# A nanobody on the helical face of a tail assembly chaperone

The starting design is a nanobody seated against helices of a tail assembly chaperone, shown here as what may be a single domain.

Target: MRKTITIDEKECKFKSSAAIPRMYRLKFNRDIFVDMDNIAKQMKVQERLKEDLKKAAEEKGEEFDESQFESNLPIHSLEMFENIAYLMHKHGDPSQPDDILEWIDQFEMFDIYKIFPEIMKMWNLENKQMSKAKKKKGK

Starting nanobody: EVQLQASGGGLVQAGGSLRLSCAASRSLSDFFLLGWYRQAPGKQRELVASILFTGLTSYPDSVKGRFAISRDNAENTVYLQMNSLKPEDTAVYYCNTSTFFGKSFWGQGTQVTVSS

Structure prediction before any mutation:
Amino acid sequence: MRKTITIDEKECKFKSSAAIPRMYRLKFNRDIFVDMDNIAKQMKVQERLKEDLKKAAEEKGEEFDESQFESNLPIHSLEMFENIAYLMHKHGDPSQPDDILEWIDQFEMFDIYKIFPEIMKMWNLENKQMSKAKKKKGK
Amino acid sequence: EVQLQASGGGLVQAGGSLRLSCAASRSLSDFFLLGWYRQAPGKQRELVASILFTGLTSYPDSVKGRFAISRDNAENTVYLQMNSLKPEDTAVYYCNTSTFFGKSFWGQGTQVTVSS
């Protein structure tokens, strides 16, 4: 799947394909599905911690402010999403830098943040296609 | 802003089945992680099923093999199929979604009561 997304008034060509998980492993020496599972585990731990602290506050008759926990997940999820966005941009436009920090430095932080939903929609559509093909073949 | 509407609870005899539904006000493809939690009186809320945007599911041992989470992206709905229900499964059940940036949203609970 190909899509052109405008970032900082630049037209950026992105490509999602079945190659992305392999490119992720080759570039970052990590498994993308393990990384996703680890983020999901961290989200579950965060929800448990919020519940424990909320219960403790209620036992003391105090208010609990959940907003203080919104920041702990973004660091790990941002890195994974940046890595995916980079691979898709590099795949769609091979002239992009080989160094991901050089690639990131091209963008303002908010502009990268704005494109993550679009990138994940491209990824999610690709996963639907792969899941559909798997069902036809095996089960 | 995300609205989640849970339904399908009720009274059921031990050994019975129920299917819970959670209708989302947005496309399910906008969420990284979807889940069902339950809370019994005097106990902490606990996760009973989760589904990653990839379709990968996870369950704690207490419900594994009895509960199944699924989704219908066309209907923007997440389901929890609960089989072989036990009195210990009596709780208020909540659906939860988490965005790709870790913001979470909760539905209102639906009561499940399992009689012996």
């Amino acid at each position: 799947m190909r899509k052109t997304i405008t970032i900082d008034e630049k037209e950026c060509k992105f490509k999602s394909s079945a190659a992305i998980p392999r490119m992720y492993r080759l570039k970052f020496n990590r498994d993308i599905f393990v990384d996703m599972d680890n983020i999901a585990k961290q989200m579950k731990v965060q929800e448990r911690l919020k519940e424990d602290l909320k219960k403790a506050a209620e036992e003391k008759g105090e208010e609990f402010d959940e907003s203080q926990f919104e920041s702990n997940l973004p660091i790990h999820s941002l890195e994974m999403f940046e890595n995916i966005a980079y691979l898709m941009h590099k795949h769609g436009d091979p002239s992009q830098p080989d160094d991901i920090l050089e690639w990131i430095d091209q963008f303002e932080m908010f502009d990268i943040y704005k494109i993550f939903p679009e990138i994940m929609k491209m990824w999610n559509l690709e996963n639907k296609q792969m899941s559909k093909a798997k069902k036809k073949k095996g089960k | 802003e995300v609205q989640l509407q849970a339904s399908g609870g009720g009274l059921v005899q031990a050994g019975g089945s129920l299917r819970l539904s959670c209708a989302a006000s947005r496309s399910l493809s906008d969420f990284f992680l979807l889940g069902w939690y339950r809370q019994a009186p005097g106990k902490q809320r606990e996760l009973v099923a989760s589904i990653l945007f990839t379709g990968l599911t996870s369950y704690p041992d207490s419900v594994k093999g009895r509960f199944a989470i699924s989704r219908d992206n066309a209907e923007n709905t997440v389901y929890l199929q609960m089989n072989s229900l036990k009195p210990e499964d009596t709780a208020v059940y909540y659906c939860n979604t988490s965005t790709f940036f870790g913001k979470s949203f909760w539905g209102q609970g639906t009561q499940v009561t399992v009689s012996s």

Numbering runs sequentially along each chain, without an antibody scheme. All structures and outcomes here are model predictions, and none is an experimental measurement.

The nanobody's CDR1 and CDR2 loops lay hydrophobic side chains around target M36, while CDR3 reaches target F81, Y113, F116 and M120. Nanobody Q44, S50 and S104 hydrogen-bond to target D52, K44 and E47, respectively. Each round makes substitutions in the working design, the best nanobody so far, and is compared with it.

## The loops around target M36 and M43

Round 1 is F32Y+G102E. F32 rests on target M36, I39, A40 and M43, while G102 grazes target M43 and L73. The pair is predicted to destabilize the complex severely, leaving no reliable pose. A hydroxyl or a charge may be costly in these nonpolar surroundings.

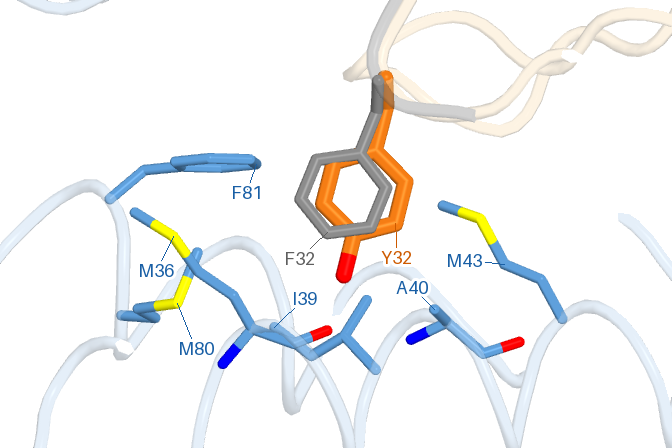
F32Y overlaid on the earlier pose near target M36, I39, A40 and M43, with the old side chain gray, the new one orange and target residues blue. Only one of the repeated predictions is pictured each time, with dashes for its possible hydrogen bonds; the description keeps to bonds found in a majority of the models.

Round 2 brings T54I+F101L. T54 skims target M36 and N127, and F101 lies against target Y113, F116 and P117. The change is predicted to be advantageous and becomes the working design. I54 nestles against target F33, M36 and W123, whereas L101 only brushes target L73. Replacing a hydroxyl with hydrocarbon on this greasy patch plausibly explains the gain, though neither substitution is tested alone.

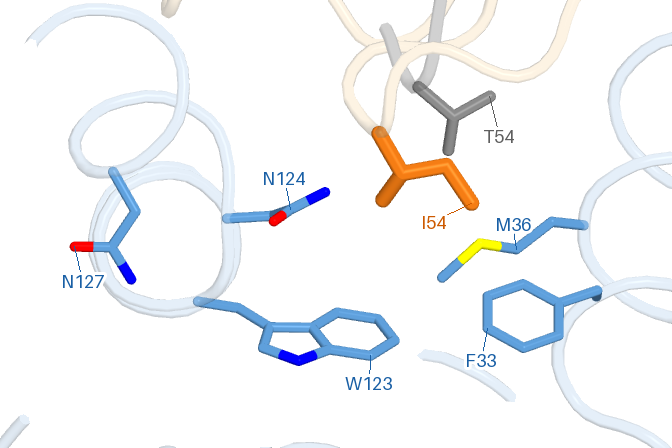
T54I beside target F33, M36 and W123.

In round 3, S29G+F53R, S29 starts against target K121 and F53 against target M36, M120 and W123. The prediction is heavily damaging, with no dependable placement. Arginine would bring charge into a hydrophobic pocket, and glycine may loosen CDR1.

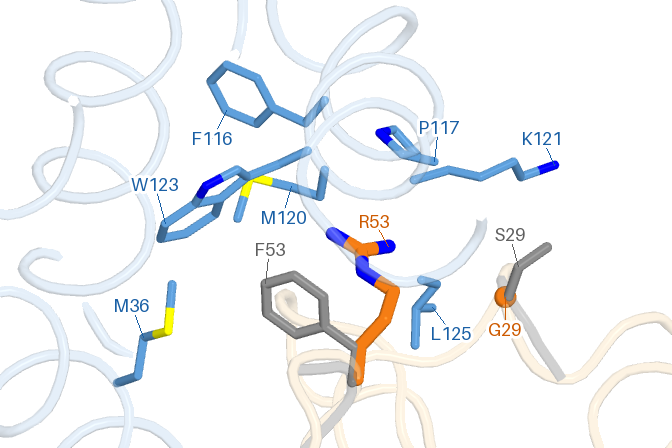
F53R and S29G overlaid on the earlier pose near target M36, M120, K121 and W123.

Round 4, F53D+F100I, alters the same F53 along with F100, which touches target F81 and M120. This is predicted to be very damaging, and the pose becomes uncertain. Burying aspartate is a likely penalty, although isoleucine may contribute.

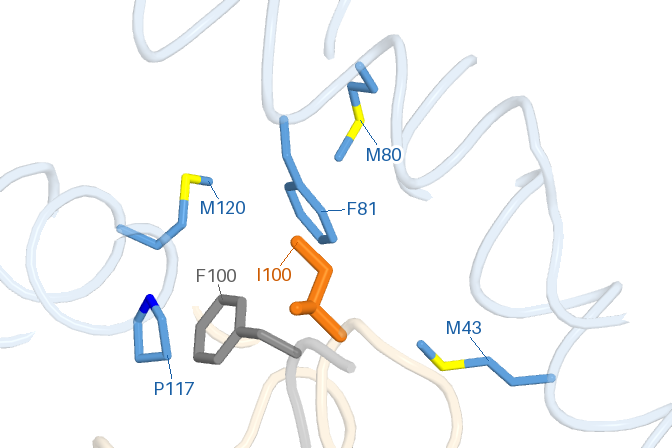
F100I overlaid on the earlier pose near target F81 and M120.

Round 5 tries S98F+F100G. S98 scarcely reaches target M43, and F100 still meets target F81 and M120. Together they are predicted to stabilize the complex, and both are kept. F98 covers target M43 and E47, and the G100 backbone hydrogen-bonds to target S77. Elsewhere, nanobody L33 regains target M43 and Q44 its bond to target D52, while nanobody D30 loses a salt bridge to target K121. Moving the ring may let CDR3 settle closer to the helices.

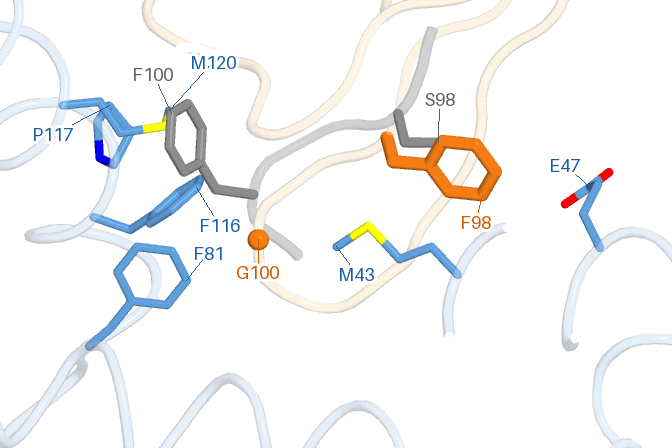
F100G and S98F near target M43, E47, F81 and M120.

## The edge of CDR2

Round 6 is L56F+S58K. L56 has no lasting target contact, and S58 lightly touches target K44. The model predicts strong destabilization and cannot place the nanobody with confidence. The new lysine may be repelled by target K44.

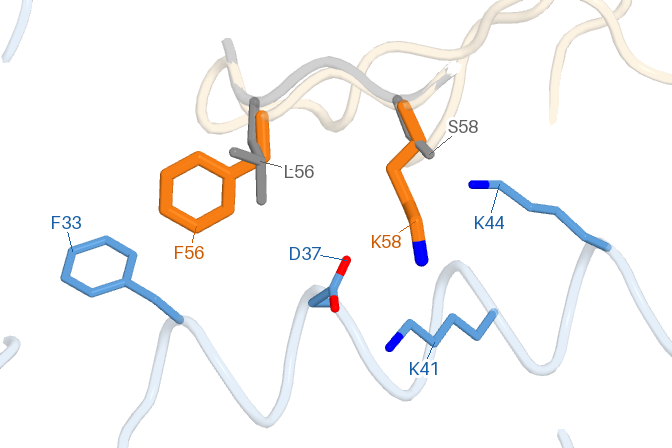
L56F and S58K overlaid on the earlier pose near target F33, D37, K41 and K44.

Round 7, L56F+T99D, pairs that substitution with one at T99, which grazes target M43. This combination is predicted to be advantageous and is carried forward. F56 meets target F33, apparently extending the hydrophobic patch, and nanobody F53 gains a backbone hydrogen bond to target N124. D99 only skims target M43 and Y113, so its role is unclear. The result points to S58K as the likelier problem in round 6.

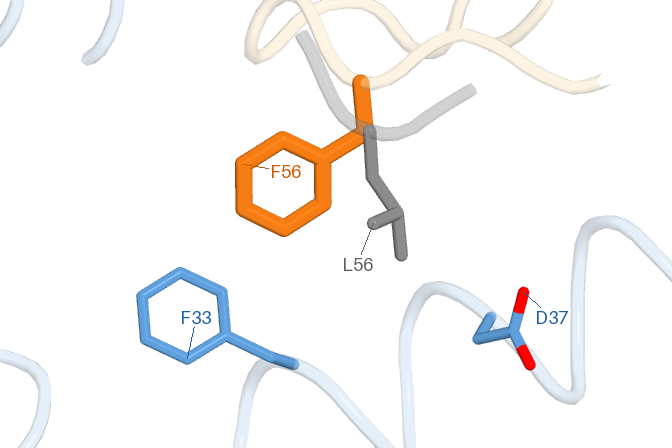
L56F beside target F33 and D37.

## CDR1 and CDR3 along the far helix

Round 8 makes S29L+L101W. S29 contacts target K121, and L101 by now rests on target Y113 and F116. The pair is predicted to be severely damaging, with no trustworthy pose. Either larger side chain could crowd its site.

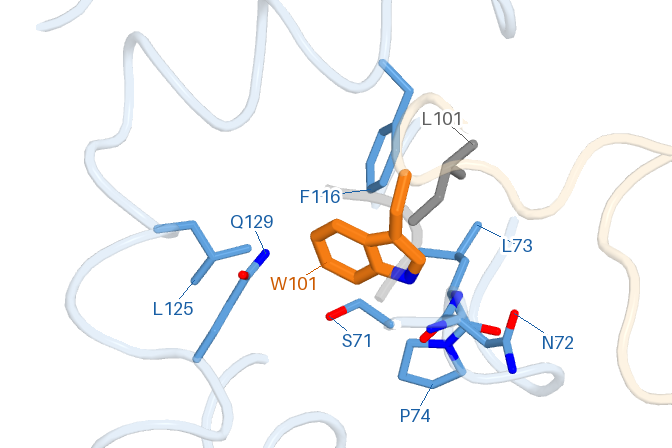
L101W with target L73, P74 and F116.

Round 9 puts S29F+L101Y at those positions, facing the same target residues. Again the complex is predicted to be greatly destabilized and its arrangement is unresolved. Bulk remains a possible cause at either site.

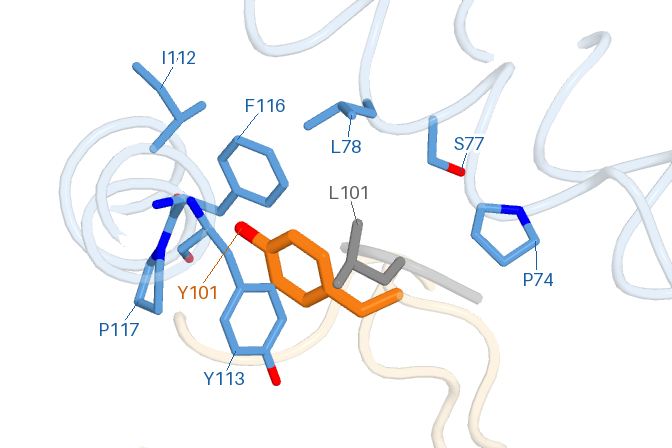
L101Y overlaid on the earlier pose near target L78, Y113 and F116.

In round 10, F31E+G100Y, F31 brushes target M120 and the G100 backbone bonds to target S77. These substitutions are predicted to be highly damaging, and no clear pose emerges. A ring at 100 may no longer fit alongside nanobody F98, and glutamate may suit the methionine poorly.

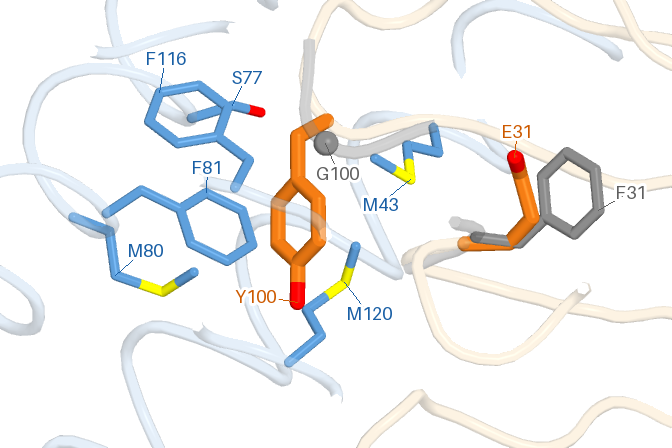
G100Y and F31E overlaid on the earlier pose near target S77, F81 and M120.

## The hydrophobic center and its rim

Round 11 is F53I+F98W. F53 fills the pocket of target M36, M120 and W123, and F98 lies over target M43 and E47. Strong destabilization is predicted, without a reliable pose. Both replacements are hydrophobic, suggesting that shape matters at one or both sites.

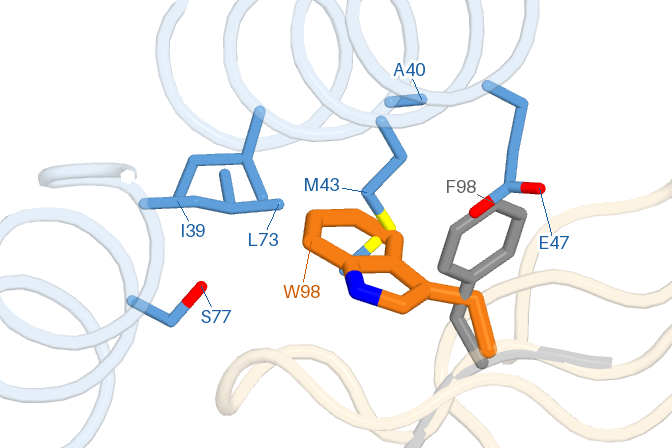
F98W overlaid on the earlier pose near target M43, E47 and L73.

Round 12 tests D30Y+L101Y. D30 skims target P117 and M120, while L101 sits on target Y113 and F116. The outcome is predicted to be damaging, though a pose survives. Y30 contacts target P117, and Y101 meets target L78, I112 and Y113, hydrogen-bonding to the Y113 backbone. However, nanobody F32 loses target M120, so gains at the rim may disturb the center. Since Y101 can be accommodated, S29F probably contributed to round 9's larger loss.

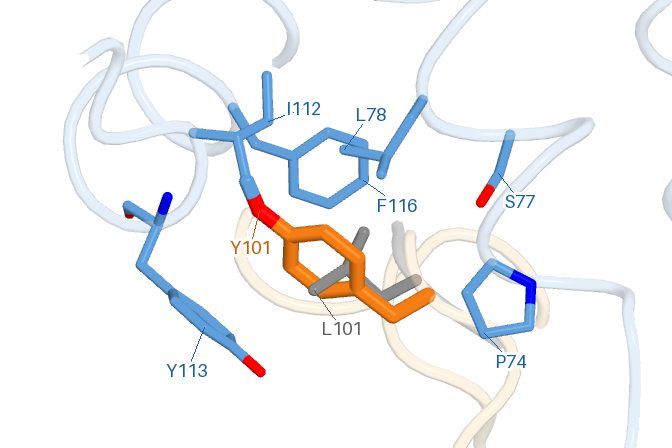
L101Y among target L78, I112, Y113 and F116.

Round 13 combines I54V+S104R. I54 touches target F33, M36 and W123, and S104 hydrogen-bonds to target E47. The pair is predicted to destabilize the complex sharply, leaving its geometry uncertain. Valine would cover less surface, and arginine may be too long despite its complementary charge.

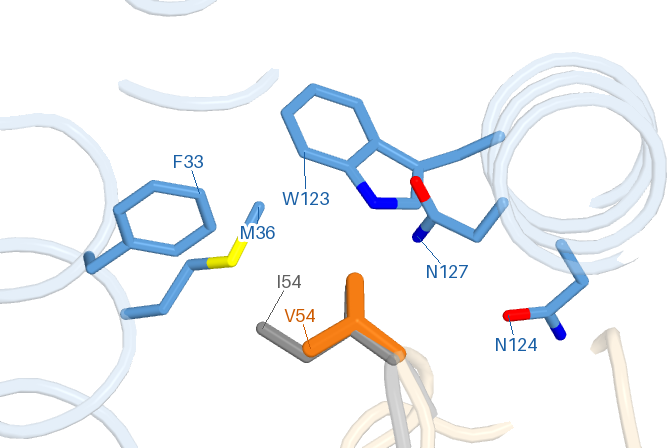
I54V overlaid on the earlier pose near target F33, M36 and W123.

For round 14, D30S+L52A, D30 is barely in reach of target P117 and M120, while L52 leans on target M36. The prediction is very damaging, with no settled pose. Alanine may leave a gap beside the methionine, though D30S could share the blame.

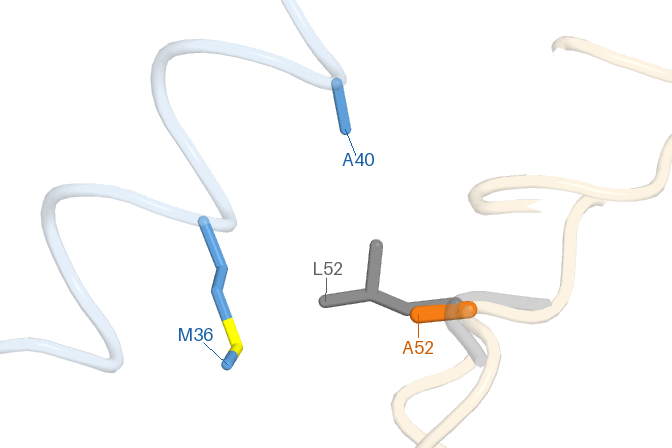
L52A overlaid on the earlier pose near target M36 and A40.

Round 15 is S29V+I54F, with S29 against target K121 and I54 against target F33, M36 and W123. It is predicted to be damaging, but retains a pose. V29 keeps its contact and adds target N124, to which nanobody R71 also hydrogen-bonds. F54 loses target W123, and nanobody L52, F53 and F56 lose their links to target M36, N124 and F33, respectively. The larger ring may displace CDR2.

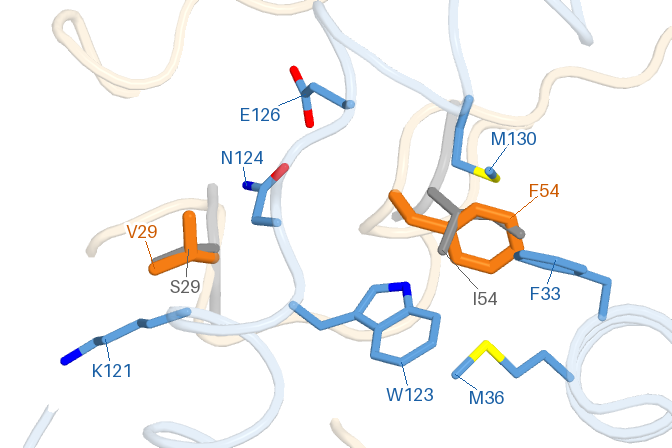
I54F and S29V near target F33, M36, K121, W123 and N124.

Round 16 makes F32V+S104K. F32 now spans target M36, I39, A40, M43, M80, F81 and M120, and S104 bonds to target E47. Severe destabilization is predicted, and the placement is unreliable. Valine probably cannot fill that broad pocket, and lysine may fit poorly in place of serine.

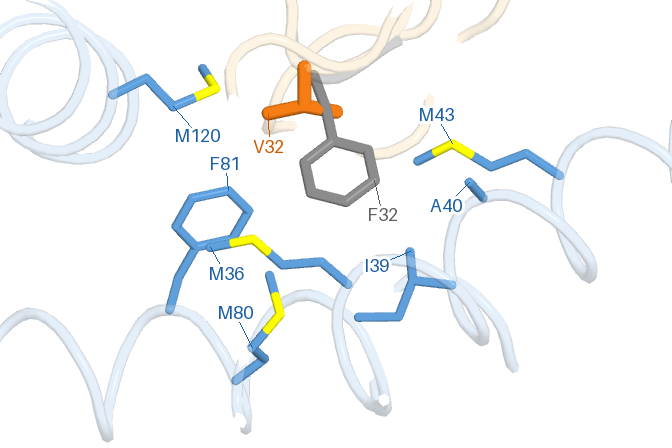
F32V overlaid on the earlier pose among target M36, M43, M80, F81 and M120.

Round 17 tries F53H+G102Y. F53 contacts target M36, M120 and W123, and G102 grazes target M43 and L73. This is predicted to be strongly damaging, with no convincing pose. Histidine may be too polar for the pocket, or position 102 may lack room for a ring.

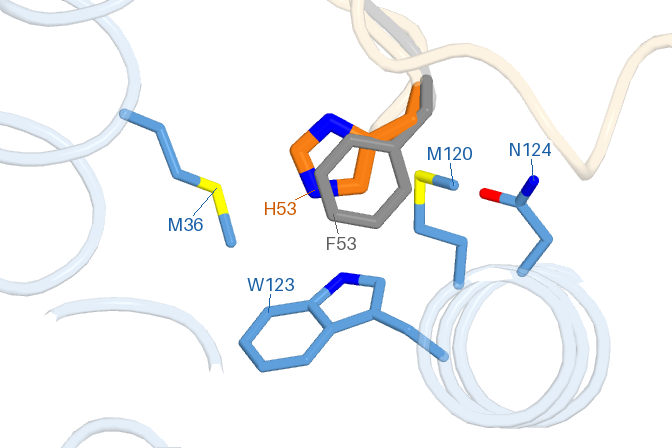
F53H overlaid on the earlier pose near target M36, M120, W123 and N124.

## The whole interface

The best design comes from round 7 and carries T54I+L56F+S98F+T99D+F100G+F101L. Its modelled interface is confident, and it is predicted to form a much more stable complex than the start.

Final nanobody: EVQLQASGGGLVQAGGSLRLSCAASRSLSDFFLLGWYRQAPGKQRELVASILFIGFTSYPDSVKGRFAISRDNAENTVYLQMNSLKPEDTAVYYCNTFDGLGKSFWGQGTQVTVSS

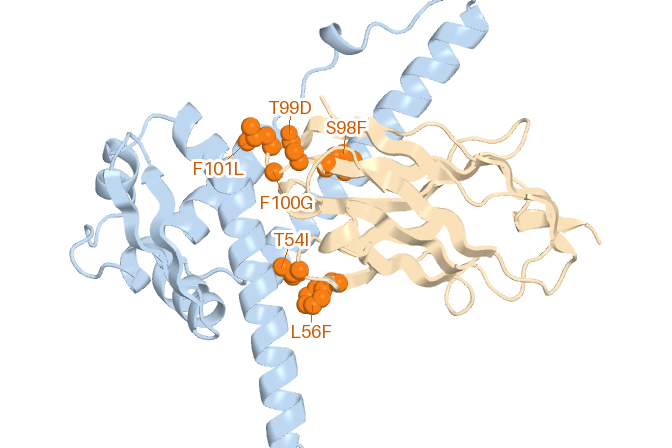
The final complex, with the target pale blue, the nanobody pale orange and side chains that differ from the start as orange spheres.

The predictions favor closely fitted hydrophobic side chains over the target's methionine-rich face. Nanobody F32 and F53 occupy the center around target M36 and M120, with L52, I54 and F56 extending coverage toward target F33 and W123. In CDR3, the favored arrangement has phenylalanine at 98 over target M43, glycine at 100 beside target S77, and leucine at 101 against target Y113 and F116. Along the charged flank, nanobody S104 and W106 hydrogen-bond to target E47, S50 to target K44 and Q44 to target D52, while R45 forms a salt bridge with target E51.

The predictions disfavor smaller or more polar side chains at nanobody 32 and 53, trimming at 52 or 54, lysine at 58, and long basic residues at 104. Added bulk at 29, 54 or 100 to 102 also fares poorly in the working designs tested. Because substitutions come in pairs, these preferences are inferences about individual positions.